# A helical minibinder at the surface of a BrnT toxin

The target, a bacterial toxin of the BrnT family: MFDIFADIEGFEWDRGNITKNWEKHRVAYSECEEVFFNEPLIVKEDKEHSTTENRYFILGKTDNDRLLFIVFTLRGKKIRVISARDMSIKERRIYNEKIKKDSEIQK

The starting design, a minibinder of 87 residues: SEAELEARRRKLREFLRDRIERIKDDTSVRMMRLILRVALLYIKAAAKDELLPEVRRAMERLKRAGGGGISPREVRELLRRLLRAAE

Predicted structure:
Amino acid sequence: MFDIFADIEGFEWDRGNITKNWEKHRVAYSECEEVFFNEPLIVKEDKEHSTTENRYFILGKTDNDRLLFIVFTLRGKKIRVISARDMSIKERRIYNEKIKKDSEIQK
Amino acid sequence: SEAELEARRRKLREFLRDRIERIKDDTSVRMMRLILRVALLYIKAAAKDELLPEVRRAMERLKRAGGGGISPREVRELLRRLLRAAE
Repeated sequence: MFDIFADIEGFEWDRGNITKNWEKHRVAYSECEEVFFNEPLIVKEDKEHSTTENRYFILGKTDNDRLLFIVFTLRGKKIRVISARDMSIKERRIYNEKIKKDSEIQK
Repeated sequence: SEAELEARRRKLREFLRDRIERIKDDTSVRMMRLILRVALLYIKAAAKDELLPEVRRAMERLKRAGGGGISPREVRELLRRLLRAAE
């Protein structure tokens, strides 16, 4: 999964996506970027193996520990955020279980 | 397995070499944060956990206003140190 990040050079923001998640969910575009910078995170491929753009989910946190669910795609060498919102209860459970498991492994 | 671990370590070294060449004096703080975040993933996959603290310290500095004063040159030097340690 992290191989998808090997050639990434940044984020793609334009009028189509730069304010959408703020308007809908009060998630700033900078908070979206922070999720990709911070530990821990979970990344999964969203869907089928079509010839169109692949989609991915990320569960992660902002610099201020806000827990977000983000859908994104890769366009060329850039991450394009499609949607971003706070994690649901179920998603927080998944995320917290991953953190707990990783912490036990480190011991 | 040993083969899987060596393959992951090779990928870490390849990533580091590539990013050392791509960081320029005008590389943004956000781009440097992304590069280091990806480096953490490669380091963990390569079982080189002893390298994590230095990377995490640099990432904490980059969270600060103005990137905590970290320059692209300093990030490039960090990547070079990581590459040597990953050899």

The site combined two kinds of chemistry. Target residues F2, F5, A6, I8, F36 and F37 offered a nonpolar surface, and around them lay acidic side chains, including D3, D7, E9, E33, E39 and D63. The binder met this surface mainly with helix 2, with further contacts from helices 1 and 3.

All structures and binding effects here were computed, and would need experiments to confirm them. Each round tested one substitution against the working design, meaning the best design up to that point.

## Helices 1 and 3, near target D3 and F37

We begin on binder helix 1 with K11->I, for which predicted affinity fell. The lysine had only grazed target D3, yet with isoleucine the binder could not be placed reliably on the target. So faint a contact did little to explain the result, and the lysine stayed.

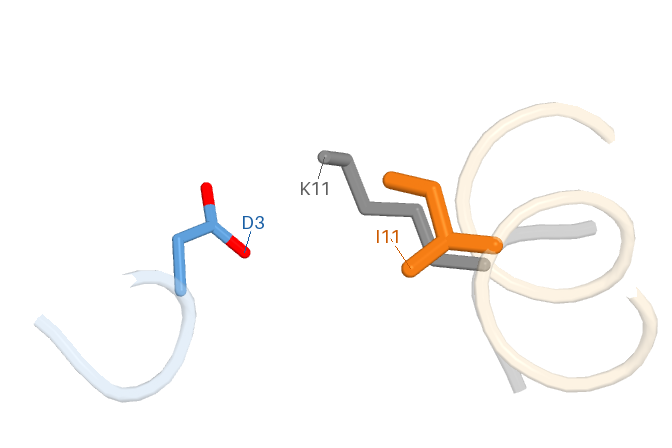
Binder K11->I beside target D3, with the old side chain in gray, the new one in orange and the target residue in blue. Each close-up shows one of several predicted models, with close polar atoms joined by dashes; the description keeps to bonds found in a majority of the models.

Round 2 tried M59->Y on helix 3, and the variant was far inferior by the score. Methionine had made only glancing contact with target F37, and tyrosine left no dependable model of the complex. The rigid ring may not have fitted where a flexible chain did.

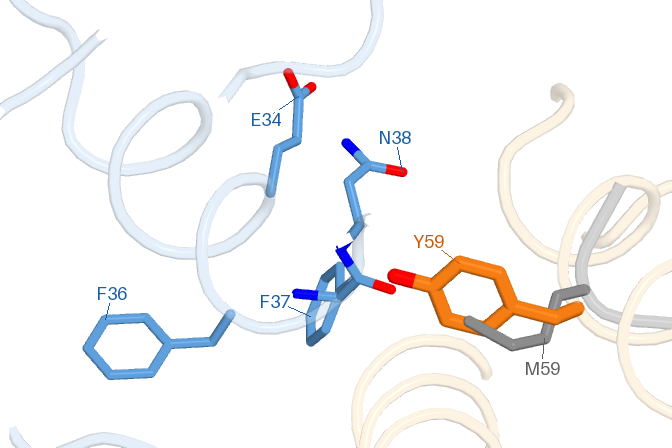
Binder M59->Y, laid onto the earlier design's pose, with target E34, F36, F37 and N38.

## Around target F5, A6 and I8

With Y42->F on helix 2, predicted affinity rose. The tyrosine had scarcely reached target A6, whereas phenylalanine packed against it, although binder L34 lost contact with target I8. Removing the hydroxyl probably let the ring settle more comfortably beside the alanine's methyl group. This variant became the working design.

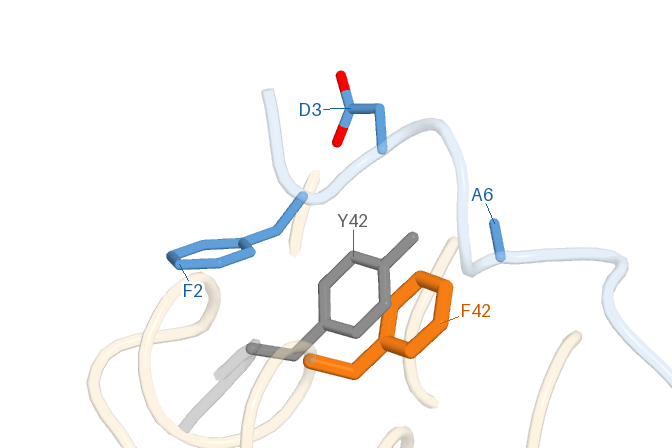
Binder Y42->F with target F2, D3 and A6.

Round 4 made L34->F on the same helix, a substitution predicted to be damaging. Leucine had rested against target F37, while phenylalanine reached target F5, I8, F36 and I79 as well. However, binder L41 came away from target F5, and binder F42 from target A6. Those losses may have outweighed the local gain, and the working design kept its leucine.

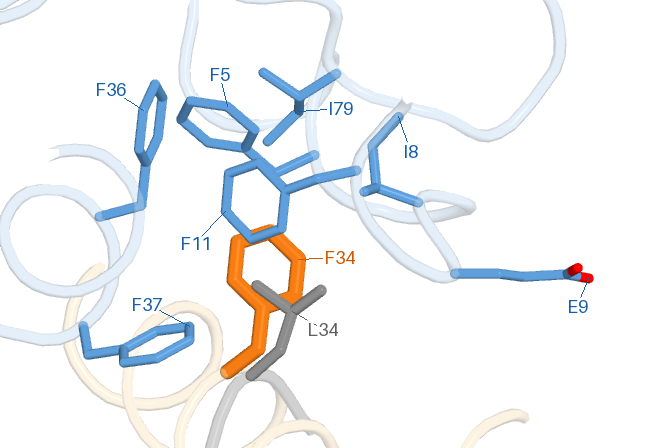
Binder L34->F among target F5, I8, F36, F37 and I79.

Next came F15->L on helix 1, which was inferior by the score. Leucine packed against target A6, which the ring had only brushed, and binder R8 and R19 gained contacts with target D3 and D7, respectively. On helix 2, though, binder V38 lost target F5, and binder L41 lost target F2 and F5. Giving up that nonpolar packing was apparently a poor exchange.

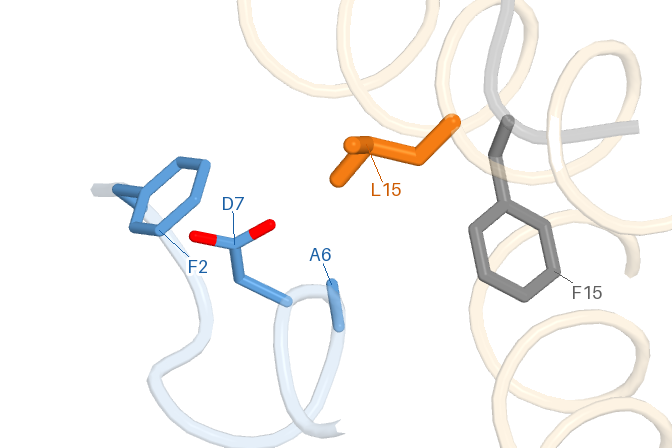
Binder F15->L with target F2, A6 and D7.

One turn along, round 6 introduced R19->I, and predicted affinity fell sharply. The arginine had donated a hydrogen bond to the backbone of target A6, something an isoleucine side chain cannot do. That loss was a plausible cause, although the variant gave no trustworthy pose to inspect.

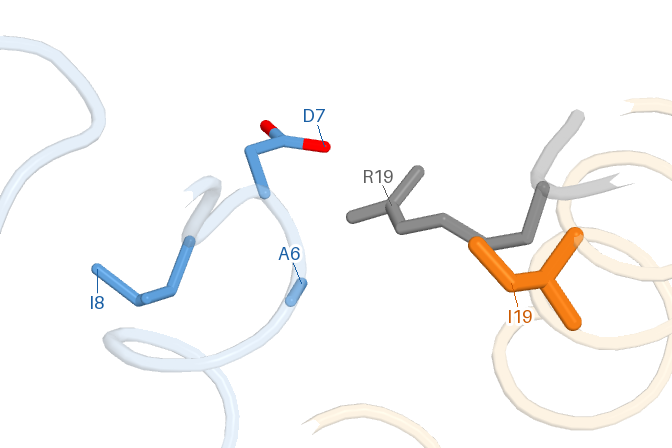
Binder R19->I with target A6, D7 and I8.

Round 7 placed L41->E on binder helix 2, and predicted affinity rose sharply. Leucine had lain against target F2 and F5. Glutamate kept only the F2 contact and sat near the like charge of target E39, so its own contacts did not explain the gain. Elsewhere, binder F15, L34 and R37 picked up packing with target A6, I8 and N38, respectively, suggesting that the interface as a whole had seated better. The working design now carried E41 and F42.

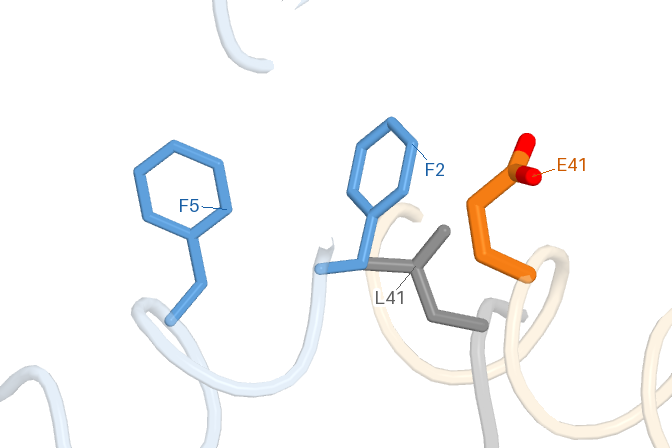
Binder L41->E with target F2 and F5.

On helix 1, F15->Y was predicted to be severely damaging. Phenylalanine had been packing against target A6; tyrosine instead hydrogen-bonded to the backbone of target I8, and the binder shifted. Binder R8 replaced K11 as the salt-bridge partner of target D3, and binder R19 lost its bond to the target A6 backbone. Accommodating the hydroxyl seemed to have disturbed a better arrangement.

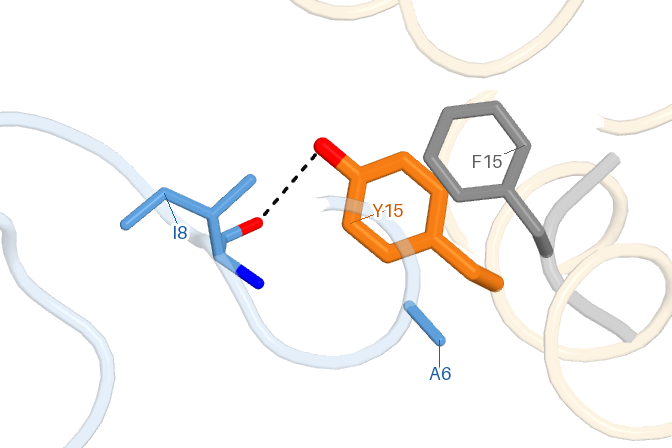
Binder F15->Y with target A6 and I8, the old binder laid onto the new pose.

## Target F37 and the acidic rim

Round 9 brought R30->H to helix 2, and the result was inferior by the score. Arginine had formed a salt bridge with target E33 while leaning on target F37. Histidine touched both, but offered the glutamate a hydrogen bond in place of the bridge, and binder R37 lost its packing with target N38. A mostly neutral ring was probably a poorer partner for this acidic spot.

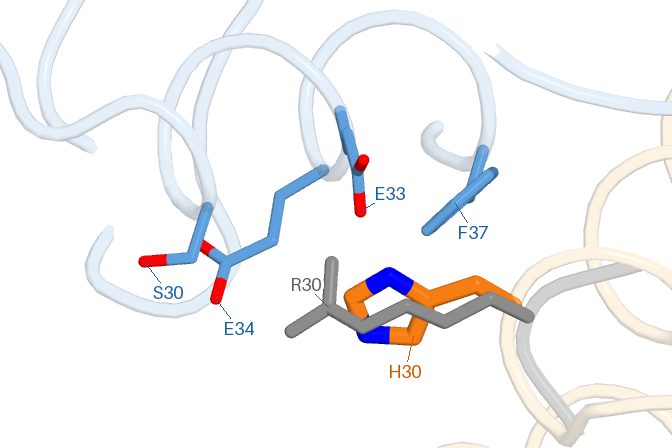
Binder R30->H with target S30, E33, E34 and F37.

When the same helix received R33->A, predicted affinity fell steeply. This arginine had packed against target F37, hydrogen-bonded to target N38 and formed a salt bridge with target D63. Alanine preserved only the F37 contact. Binder K63 also left target D63 for a hydrogen bond to N38, but such adjustments apparently could not replace the arginine's polar interactions.

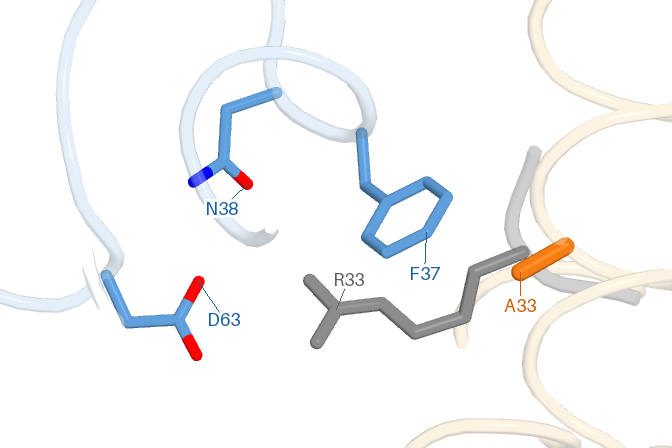
Binder R33->A with target F37, N38 and D63.

Round 11 repeated K11->I on helix 1 of the updated working design, and it was again predicted to be damaging. By now the lysine formed a salt bridge with target D3, whereas isoleucine found no lasting contact with the target. This time, the missing charge pair offered a reasonable explanation.

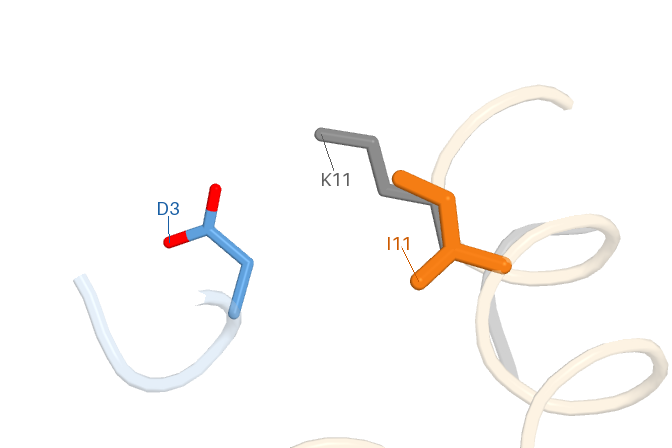
Binder K11->I beside target D3.

For M31->H on helix 2, predicted affinity fell. Both side chains lay against target E9, and binder R19 even gained a contact with target D7. The contacts left this outcome unexplained, and methionine remained in place.

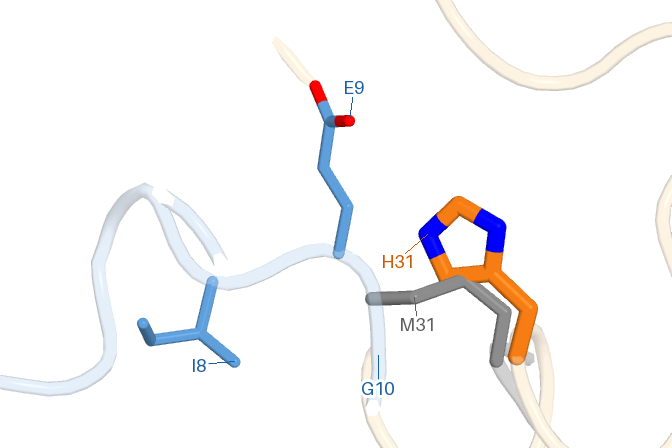
Binder M31->H with target I8, E9 and G10.

Round 13 reversed a charge on helix 2 with R33->E, which was far inferior by the score. Where arginine had engaged target F37, N38 and D63, the glutamate variant had no reliable bound position. Repulsion from target D63 may have contributed, but the alanine result suggested that simply losing the arginine was already costly.

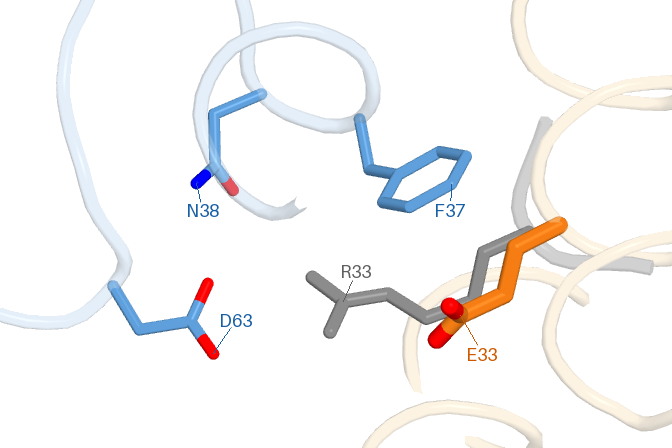
Binder R33->E with target F37, N38 and D63.

Further along helix 2, L40->R was predicted to be strongly damaging. Leucine had packed against target E39, and arginine turned that contact into a salt bridge. Binder R37 gained a bond to the target F36 backbone but lost its packing with target L41. The links from binder K11 to target D3 and from binder R33 to target N38 also disappeared. The new charge pair seemed to cost more elsewhere than it supplied.

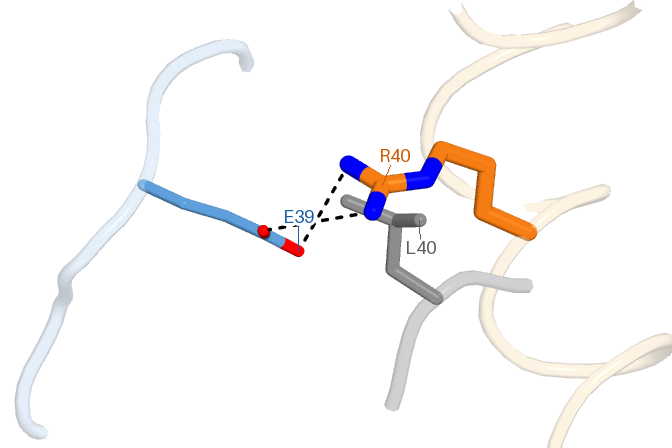
Binder L40->R beside target E39.

## The nonpolar patch and its borders

Round 15 revisited F15->L on helix 1, now with binder E41 present, and predicted affinity fell a long way. Leucine touched target A6, as phenylalanine had. But the salt bridges from binder K11 to target D3 and from binder R22 to target E9 were lost, even as binder D18 escaped the like charge of target D7. Taken with the earlier leucine and tyrosine results, this suggested that a plain aromatic ring here helped to position the surrounding contacts.

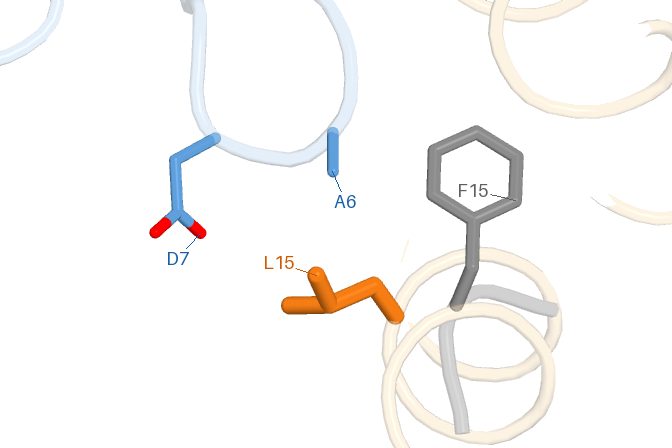
Binder F15->L with target A6 and D7.

The substitution R30->L on helix 2 was inferior by the score. Leucine packed against target F11, E33 and F37 but could not keep the arginine's salt bridge to E33. Binder K11, R19 and R33 each lost a polar contact too. As with histidine, extra packing did not appear to make up for the charge.

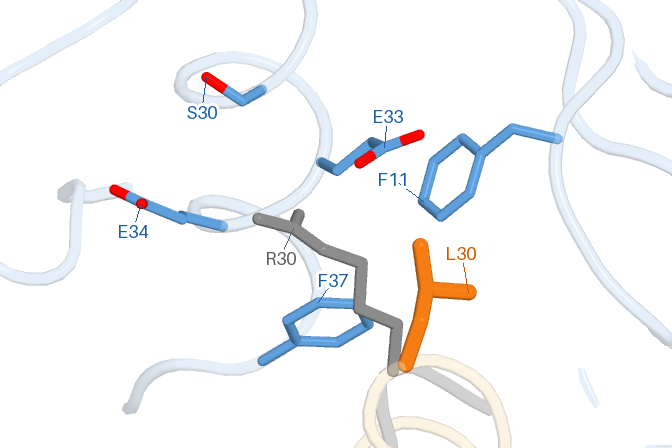
Binder R30->L with target F11, S30, E33, E34 and F37.

Round 17 revisited L34->F on helix 2, and predicted affinity rose. Leucine had contacted target I8 and F37; the larger ring added target F5, F36 and I79, a nonpolar cluster well suited to phenylalanine. Binder R19 also gained a hydrogen bond to the target F5 backbone, and F34 joined the working design.

The ring had reached the same target residues in round 4, but this time no packing was lost elsewhere. The only sequence difference between the two settings was binder L41->E, so the predicted value of one substitution depended on another, two helical turns away.

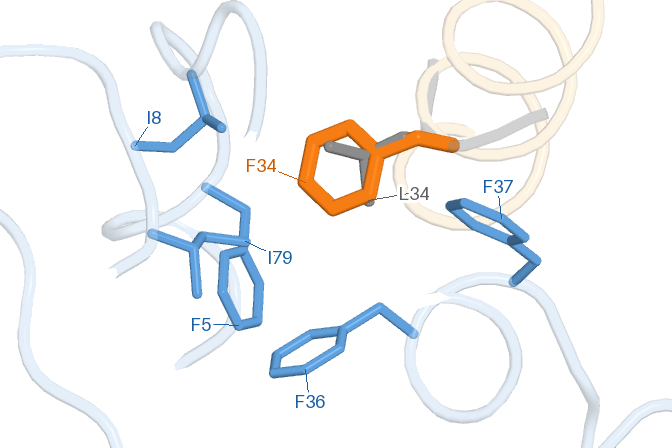
Binder L34->F among target F5, I8, F36, F37 and I79.

Then came R30->T on helix 2, which was predicted to be damaging. In the working design, this arginine bridged to target E33 and E34, bonded to the target S30 backbone and rested on target F37. The short threonine touched only target F11, and binder R19 lost its bonds to the backbone of target F5 and I8. Once more, reach and positive charge seemed to matter.

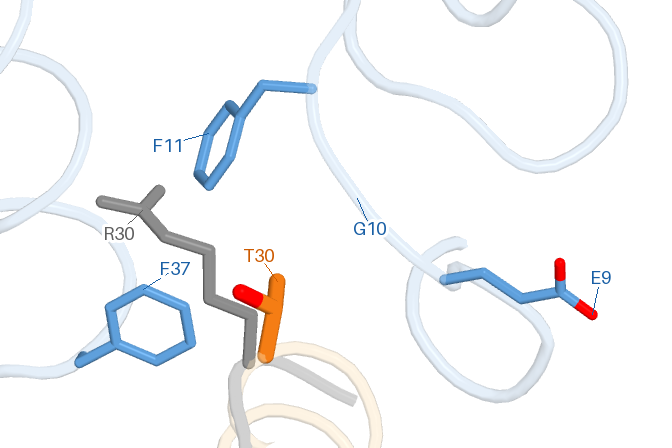
Binder R30->T with target E9, G10, F11 and F37, the old binder laid onto the new pose.

Round 19 tested V38->Y on helix 2, and the variant was far inferior by the score. Valine had packed against target F5. Tyrosine kept that contact, reached target F2 and hydrogen-bonded to the target F36 backbone. Meanwhile, binder R19 lost its bonds to the backbone of target F5 and I8, as did binder R30 with target S30. The added bulk may have nudged the binder away from those partners, and valine stayed.

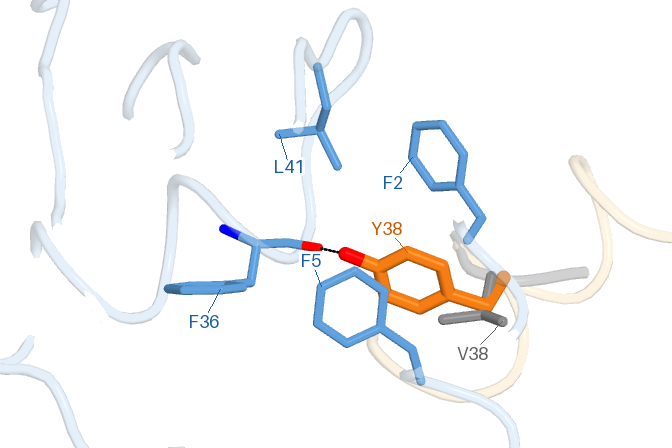
Binder V38->Y with target F2, F5, F36 and L41.

## The whole interface

The best design overall combined Y42->F, L41->E and L34->F. It was far superior to the starting design by the score, and its interface was predicted with confidence.

Its sequence was: SEAELEARRRKLREFLRDRIERIKDDTSVRMMRFILRVALEFIKAAAKDELLPEVRRAMERLKRAGGGGISPREVRELLRRLLRAAE

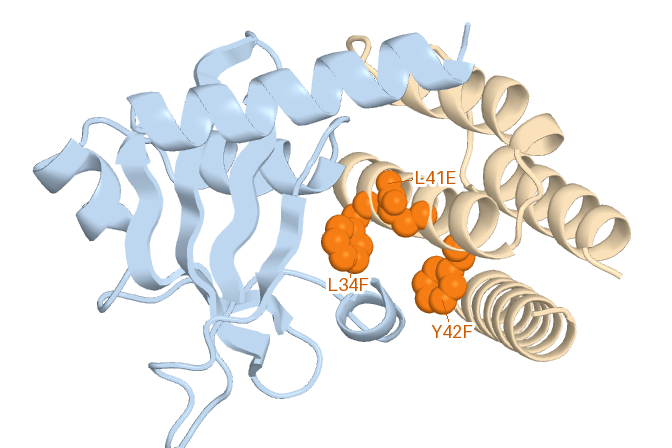
The final complex, with the target in pale blue, the binder in pale orange and the side chains that differ from the start as orange spheres.

What did this target want from a binder? Over the nonpolar patch, the predictions favored phenylalanine at binder positions 15 and 42, both against target A6, and the compact valine at 38, against target F5. They favored glutamate over leucine at binder position 41, beside target F2, for reasons that may have been indirect. Only with that glutamate present did they prefer phenylalanine at binder position 34, among target F5, I8, F36, F37 and I79.

Around the patch, the predictions favored long, positively charged side chains: binder K11 for target D3, binder R19 for the target backbone at F5, A6 and I8, binder R30 for target E33 and E34, and binder R33 for target N38 and D63. Binder R22, R37, K44, R56 and K63 also made modelled contacts, but were never varied.

The predictions argued against removing or reversing the tested positive charges, against leucine at binder position 15, and against tyrosine at 15, 38 or 59. They also preferred binder M31 to histidine and binder L40 to arginine. Several substitutions gained a contact of their own while others were lost across the interface, so a new salt bridge or a larger ring was, by itself, a poor guide to predicted affinity.